# Reading a nanobody interface against a Suppressor of fused-like domain

The target was a Suppressor of fused-like domain-containing protein from Actinomycetes: MSGYTRLKPEVAGGLGEHTMMDTTVHPPVVTHLHFEVADWLGDCLVQTFPCFLVTTSVGDRLASSGLSGFVPAAAEVTASDLFQDISPNGVLPDLRWLQVTGSAGEDDFGLDEKGQLVVSDQALALLRAGGLQHCRMEEF

The starting binder was a 116-residue nanobody: QVQLQESGGGLVQPGGSLRLSCAASGDTSSIFHRGWYRQSPGKQRELVATINDLGVAYHVYSVKGRFTISRENAKNAWYLQMNSLKPEDTGVYYCHALDYFNRHSWGQGTQVTVSS

Folding the sequences together gives this model.
């Protein structure tokens, strides 16, 4: 039992055309995140390769938590055509870019060698309290 | 790049059933949403159903309970089972895929005609 869990959050959208990134490396390096919401199932943590985002409320709790391995940042968040079709009266989620800076199995938030998110038990508990109904999980 | 090919369209009487299939080839690993759209005569193309990588489906109100989208990951395929067909379901049905970079891929379309 490592005390760490590998997460595969729901993919709730894609990288919009305002995203600034360097695709000559893998995973791509993103310097400005534009996230176009498509099908958000309501989880507090979502992904759009290579980026992760959290709801603002979870972002606030993370900022005051003392947990390691991330930097919150702003993201441009817009509705895709698909979001409009699925949720014509829907309100866009209020999301922040969760820049994961830590090492898997060492920090509370870290990336493994494939860029997948690995979180400590403490980080996982905080995320579950914010709502993780559609996130796949496996032992790290 | 992703290439999509539909099959399964045809002529059917009201109340009948059809099953549409979409086969994807190329770099399918970046696709995160799959769907079906249709275009009726004189109307704009409209969403019919979607399914995400978690298998969560969405169906527009006019087809809910009658149509079911499903997917088969091992074959890079997804399907639209259409039951209790009505004349207003007549149109060209297109399969659709959306990837992480918001690139849209469309099939060529398959005609569905519901006529007595």
């Amino acid at each position: 039992m490592s005390g760490y869990t590998r997460l595969k959050p729901e993919v709730a959208g894609g990288l919009g055309e305002h995203t600034m990134m360097d695709t000559t490396v893998h995973p791509p390096v993103v310097t400005h995140l534009h996230f176009e919401v498509a099908d958000w199932l309501g989880d507090c943590l979502v992904q759009t390769f290579p980026c992760f985002l959290v709801t603002t409320s979870v972002g606030d709790r993370l900022a005051s938590s003392g947990l390691s391995g991330f930097v919150p940042a702003a993201a441009e968040v817009t509705a895709s055509d698909l979001f409009q079709d699925i949720s014509p009266n829907g309100v866009l989620p209020d999301l922040r870019w969760l820049q994961v800076t830590g090492s898997a199995g060492e920090d509370d938030f870290g990336l493994d060698e494939k860029g997948q998110l690995v979180v400590s038990d403490q980080a996982l508990a905080l995320l579950r309290a914010g709502g993780l109904q559609h996130c796949r999980m496996e032992e790290f | 790049q992703v290439q999509l090919q539909e099959s399964g369209g045809g002529l059917v009487q009201p109340g009948g059933s059809l099953r549409l299939s979409c086969a994807a080839s190329g770099d399918t690993s970046s696709i995160f949403h799959r769907g079906w759209y249709r275009q009726s005569p004189g109307k704009q193309r409209e969403l019919v159903a979607t399914i995400n990588d978690l298998g969560v489906a969405y169906h527009v109100y006019s087809v809910k309970g009658r149509f079911t989208i499903s997917r088969e990951n091992a074959k890079n395929a997804w399907y639209l089972q259409m039951n209790s067909l009505k004349p207003e379901d007549t149109g060209v049905y297109y399969c659709h895929a959306l990837d992480y970079f918001n690139r849209h891929s469309w099939g060529q379309g398959t005609q569905v005609t519901v006529s007595s």

The target's site combined strand residues (Gly13 to Leu15, Glu36), loop residues (Glu10, Val11, Ala38, Asp39, Leu41) and helical residues (Leu82, Asp85, Ile86). All three binding loops of the nanobody, CDR1 to CDR3, reached it. Numbering is sequential along each chain rather than by an antibody scheme.

Structures and the effects of changes were all computed, not measured. Each candidate was made from, and compared with, the incumbent, the best design so far.

## F32Y

Predicted affinity after F32Y was about unchanged. In CDR1, Phe32 lay against the target's Val11, Gly13 and Ala38, and tyrosine kept those contacts without finding a partner for its hydroxyl. The starting design stayed.

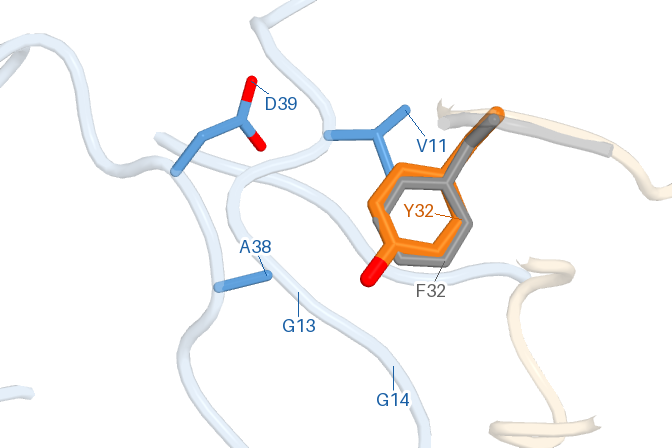
F32Y beside target Val11, Gly13 and Ala38, with the old side chain gray, the new one orange and target residues blue. Each close-up shows one of several predicted models, with close polar atoms joined by dashes; the discussion ignores those that don't recur across predictions.

## F32V

Judged against the incumbent, F32V had a far looser predicted hold and was dropped. No reliable complex emerged. Glycine and alanine leave a shallow surface that a broad ring can cover, and valine was probably too short to do so.

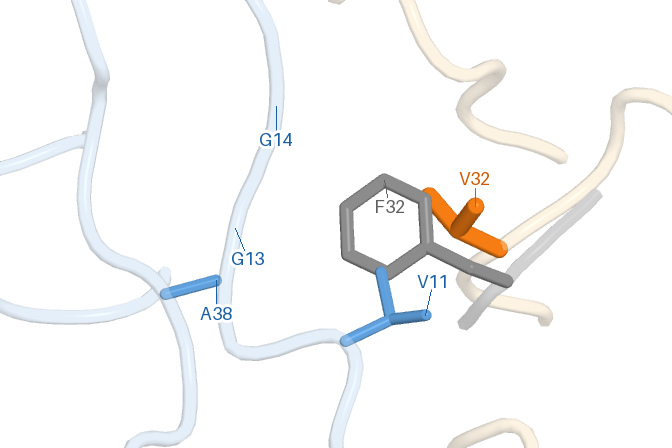
F32V with target Val11, Gly13 and Ala38.

## T50Q

T50Q greatly loosened the modelled grip and was discarded. CDR2's Thr50 had only grazed the target's Leu82 and Ile86. A longer, polar glutamine may have crowded that greasy surface, though the binder's placement was too uncertain to tell.

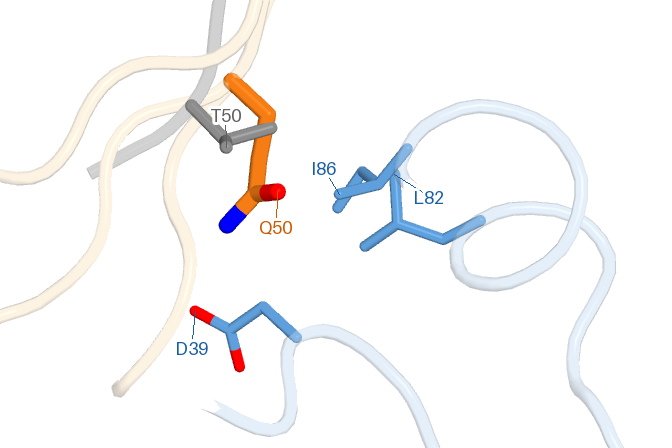
T50Q near target Leu82 and Ile86.

## N52I

Once N52I was introduced, the predicted interaction weakened sharply, so asparagine stayed. This CDR2 residue had hydrogen-bonded to the target's Asp39, which isoleucine's hydrocarbon side chain cannot do. The variant had no convincing bound arrangement.

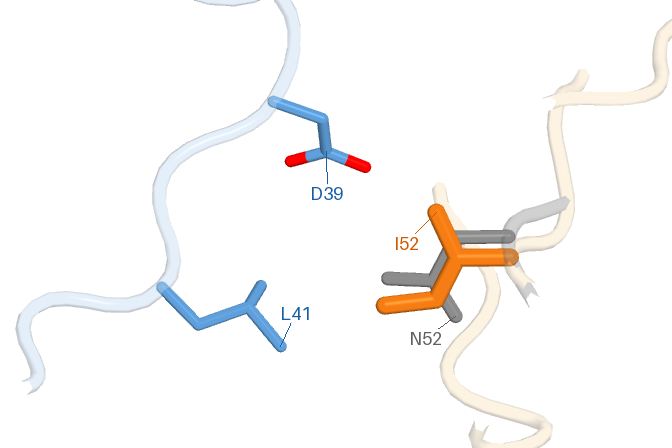
N52I beside target Asp39 and Leu41.

## L54T

Expected affinity after L54T was much the same, and the incumbent remained. CDR2's Leu54 touched the target's Glu10, His134 and Arg136, whereas threonine reached only Glu10. The other contacts apparently contributed little.

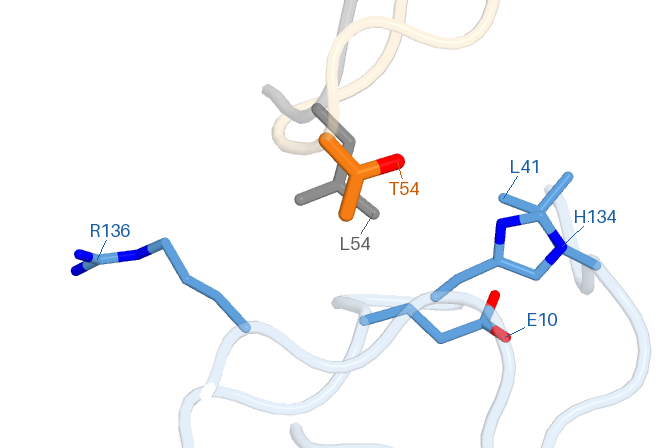
L54T with target Glu10, His134 and Arg136.

## F32L

Compared with the incumbent, F32L was predicted to hold far more loosely and was rejected. It could not be placed reliably. Leucine is hydrophobic but lacks a flat face, suggesting that shape mattered over the target's Val11, Gly13 and Ala38.

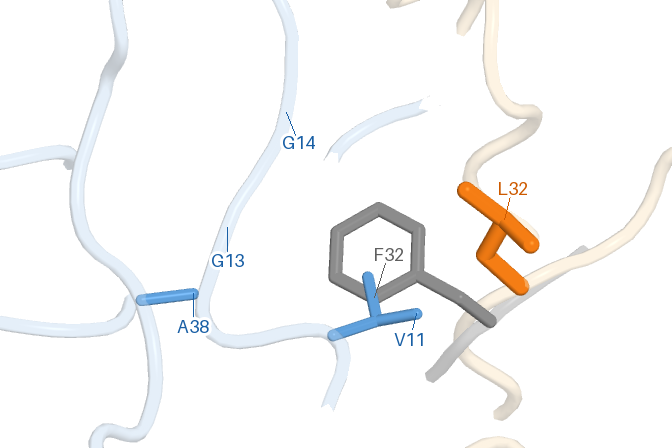
F32L near target Val11, Gly13 and Ala38.

## Y100K

Y100K loosened the computed grip drastically, leaving no trustworthy structure, and was set aside. In CDR3, Tyr100 had rested on the target's Val11 and Phe49 while its backbone hydrogen-bonded to that of Leu15. Lysine could in principle keep the backbone bond, so trading a ring for a charge on this hydrophobic patch was the likelier problem.

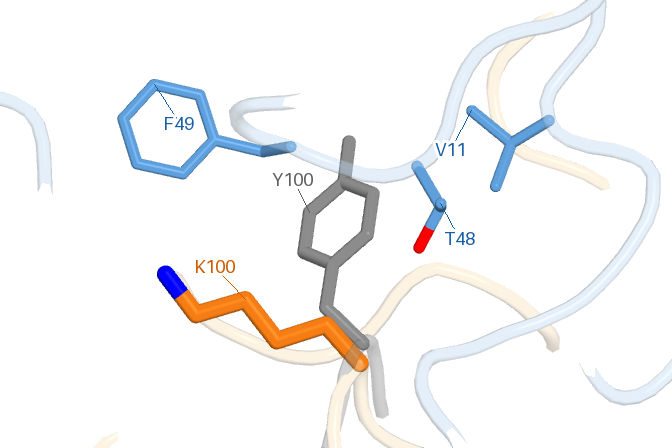
Y100K with target Val11, Thr48 and Phe49.

## N102P

With N102P, the predicted interaction became much weaker, and the change was dropped. CDR3's Asn102 had sat against the target's Gly14 and Glu36, hydrogen-bonding to Glu36 and the Leu15 backbone. Proline has no hydrogen-bond donor and restricts the backbone; either could explain why no credible complex appeared.

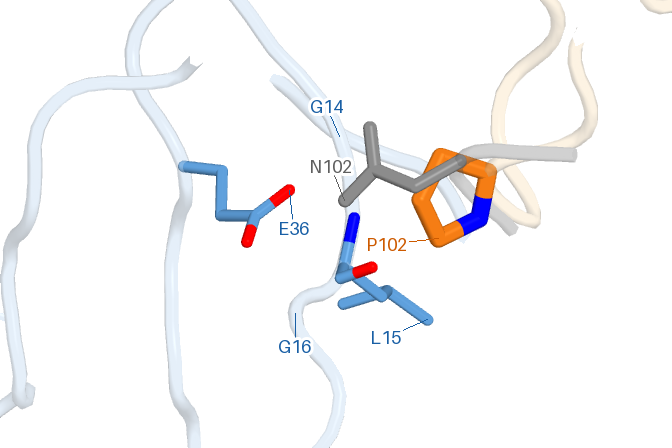
N102P beside target Gly14, Leu15 and Glu36.

## Y58I

Predicted affinity fell after Y58I, so tyrosine stayed. CDR2's Tyr58 had touched the target's Ile86 and hydrogen-bonded to the Asp85 backbone. Isoleucine kept Ile86 and reached Asp39, but lost the bond. The binder's Asn52 also lost its bond to Asp39, and Phe32 and Asn102 lost some packing, so the cost may have been spread across the interface.

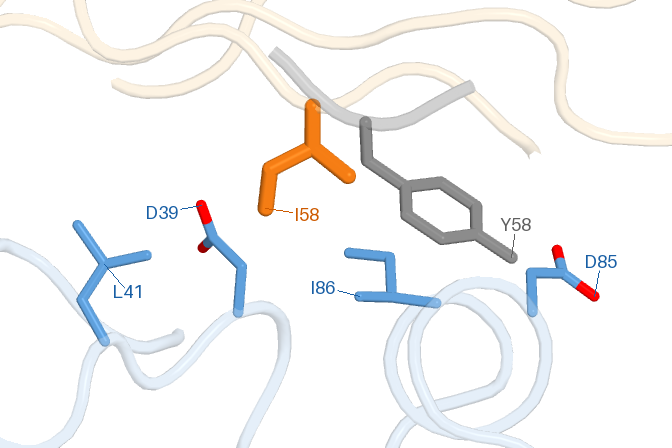
Y58I with target Asp39, Asp85 and Ile86.

## L98K

Against the incumbent, L98K had a looser modelled hold and was not kept. CDR3's Leu98 merely brushed the target's Leu82, while lysine formed a salt bridge with Glu36. However, the binder's Asn102 lost its contacts with Gly14 and the Leu15 backbone, and Phe32 left Ala38. The new charge pair seemingly did not repay that disturbance.

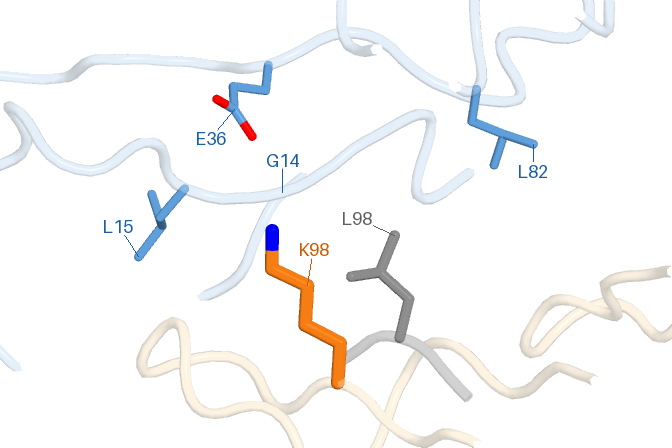
L98K among target Gly14, Leu15, Glu36 and Leu82.

## F101R

F101R tightened the predicted grip and became the incumbent. In CDR3, Phe101 had lain against the target's Leu15 and Met21; arginine kept only Met21. Its long side chain can pack while leaving the charged tip in water, but the contacts did not explain the gain.

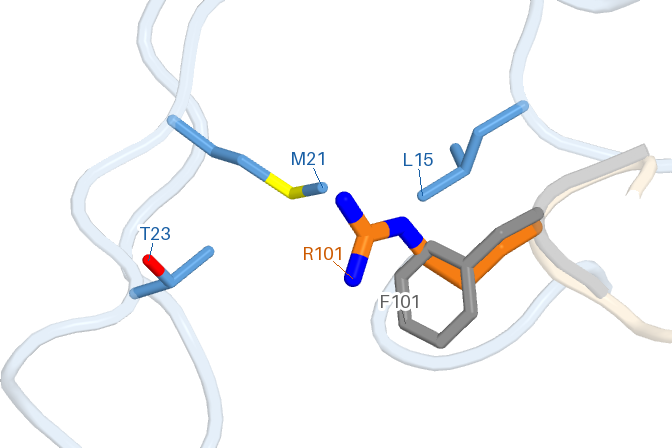
F101R near target Leu15, Met21 and Thr23.

## L98I

Once L98I was added, the computed interaction persisted about unaltered, and leucine stayed. Leu98 now lightly touched the target's Ala38 and Leu82, and isoleucine just Leu82. The binder's framework Leu47 also slipped off Asp85. These marginal contacts seemed to matter little.

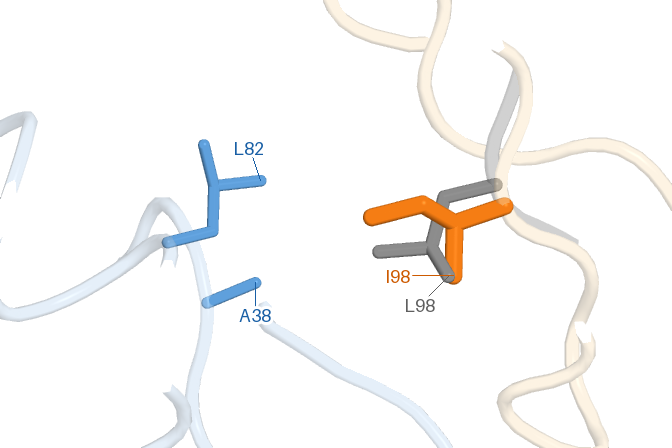
L98I beside target Ala38 and Leu82.

## N102Q

Expected affinity dropped steeply after N102Q, which was discarded. In the incumbent, Asn102 hydrogen-bonded to the target's Glu36 and the backbones of Gly14 and Leu15. Glutamine still bonded to Glu36 and added its backbone, but lost the bonds to Gly14 and Leu15. The same amide, one carbon farther out, apparently fitted these strands poorly.

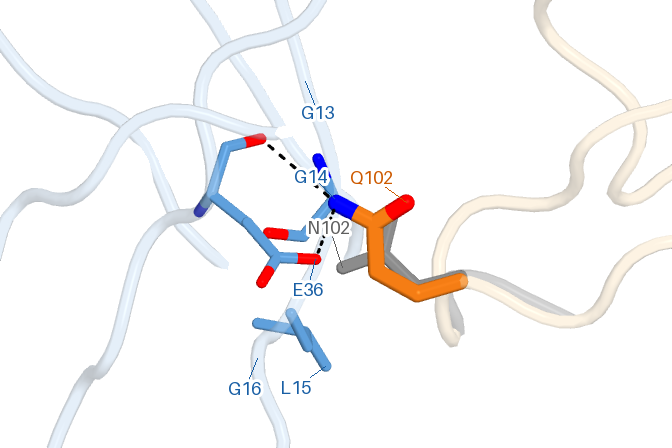
N102Q with target Gly14, Leu15 and Glu36.

## F32L with Arg101 present

Judged against the Arg101 incumbent, F32L had a far looser predicted hold and was rejected again. Phe32 covered the target's Val11, Gly13, Gly14 and Ala38, but leucine reached only Val11. The binder's Tyr100 also left Val11 and Thr48, and Leu54 left His134. New hydrogen bonds from the binder's Tyr37 to Asp85 and Tyr58 to the Ile86 backbone evidently could not compensate.

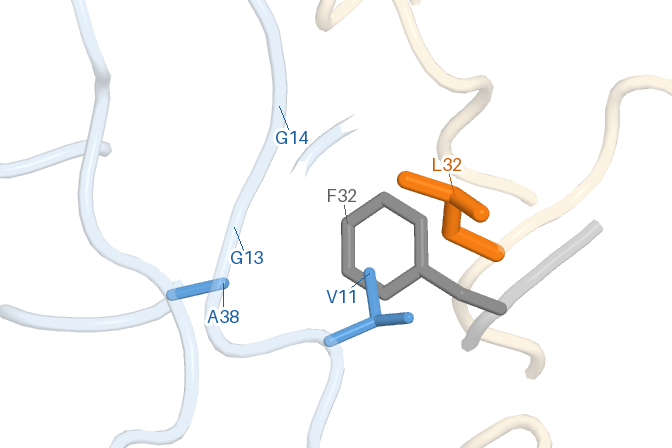
F32L with target Val11, Gly13, Gly14 and Ala38.

## N52F

N52F loosened the modelled grip and was dropped. Phenylalanine lay against the target's Asp39, Leu41 and Ile86 but gave up asparagine's hydrogen bond to Asp39. Together with the isoleucine result, this suggested that the carboxylate needed a polar partner more than extra packing.

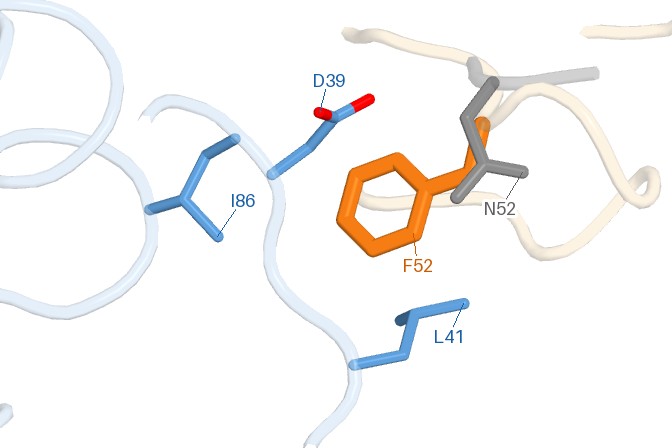
N52F among target Asp39, Leu41 and Ile86.

## F32Y with Arg101 present

Once F32Y joined Arg101, the predicted interaction strengthened, making this the incumbent. Tyrosine kept the ring's contacts with the target's Val11, Gly13, Gly14 and Ala38 and added a hydrogen bond to the Gly14 backbone, although the binder's Asn102 lost its bond to Leu15.

The same change had been neutral in the starting design. With Arg101 present, the ring already reached Gly14, which may have put the new bond within range. A neutral change can be worth revisiting in a new background.

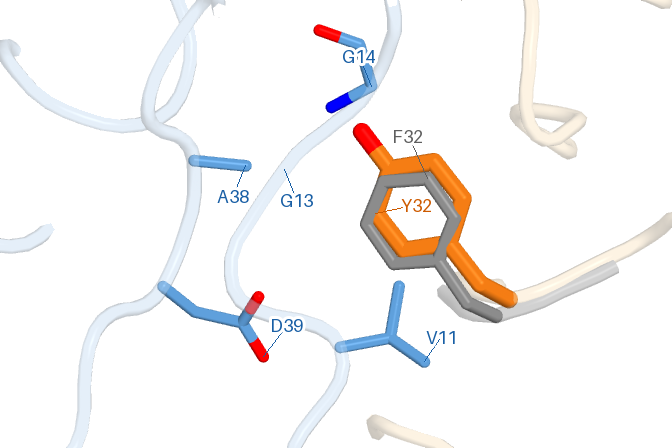
F32Y beside target Val11, Gly13, Gly14 and Ala38.

## L54P

Predicted affinity improved after L54P, and the change was kept. Proline retained leucine's contacts with the target's Glu10 and His134 and added Leu41. Next door, the binder's Asp53 began touching Val11 and hydrogen-bonding to its backbone. Asn102 gained a bond to the Glu36 backbone, while Tyr58 lost its bond to Asp85. Since threonine had been neutral here, proline's benefit plausibly came from shaping CDR2.

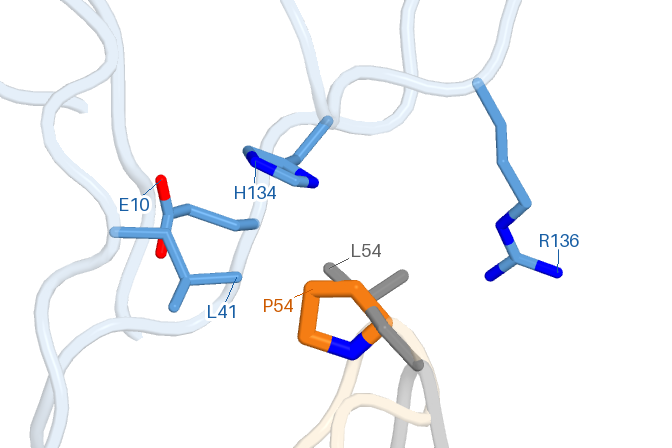
L54P with target Glu10, Leu41 and His134.

## What this target wants

The best design carried F32Y/L54P/F101R: QVQLQESGGGLVQPGGSLRLSCAASGDTSSIYHRGWYRQSPGKQRELVATINDPGVAYHVYSVKGRFTISRENAKNAWYLQMNSLKPEDTGVYYCHALDYRNRHSWGQGTQVTVSS

It was predicted to bind far better than the start, with a confidently modelled interface.

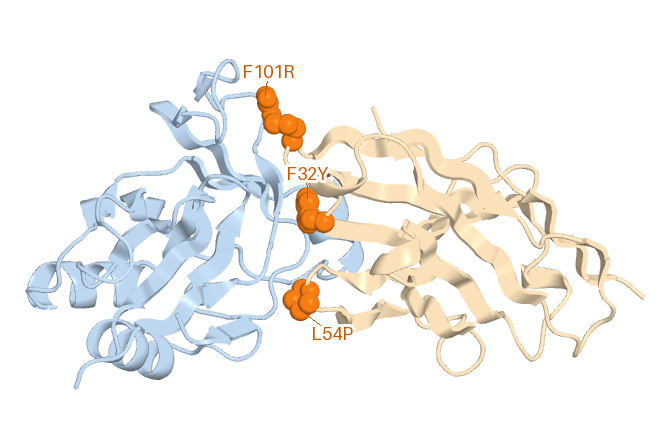
The final complex, with the target pale blue, the binder pale orange and side chains that differ from the start as orange spheres.

The predictions favored aromatic rings on either side of the interface's Val11 contact: binder position 32 over the target's Val11, Gly13, Gly14 and Ala38, and Tyr100 over Val11, Thr48 and Phe49. With Arg101 present, tyrosine was preferred at 32.

They also favored well-fitted polar partners for the target's acids: the binder's Asn52 for Asp39, supported by the unvaried His33, and Asn102 for Glu36 and the nearby backbone. Proline suited position 54, arginine suited 101, and tyrosine beat isoleucine at 58. Thr50 was best left alone, while 98 accepted leucine or isoleucine.

The changes to avoid, by these predictions, were aliphatic side chains at 32, hydrophobic ones at 52, glutamine at 50, lysine at 98 or 100, and glutamine or proline at 102. A new salt bridge or extra packing did not help when it came at the expense of the existing fit.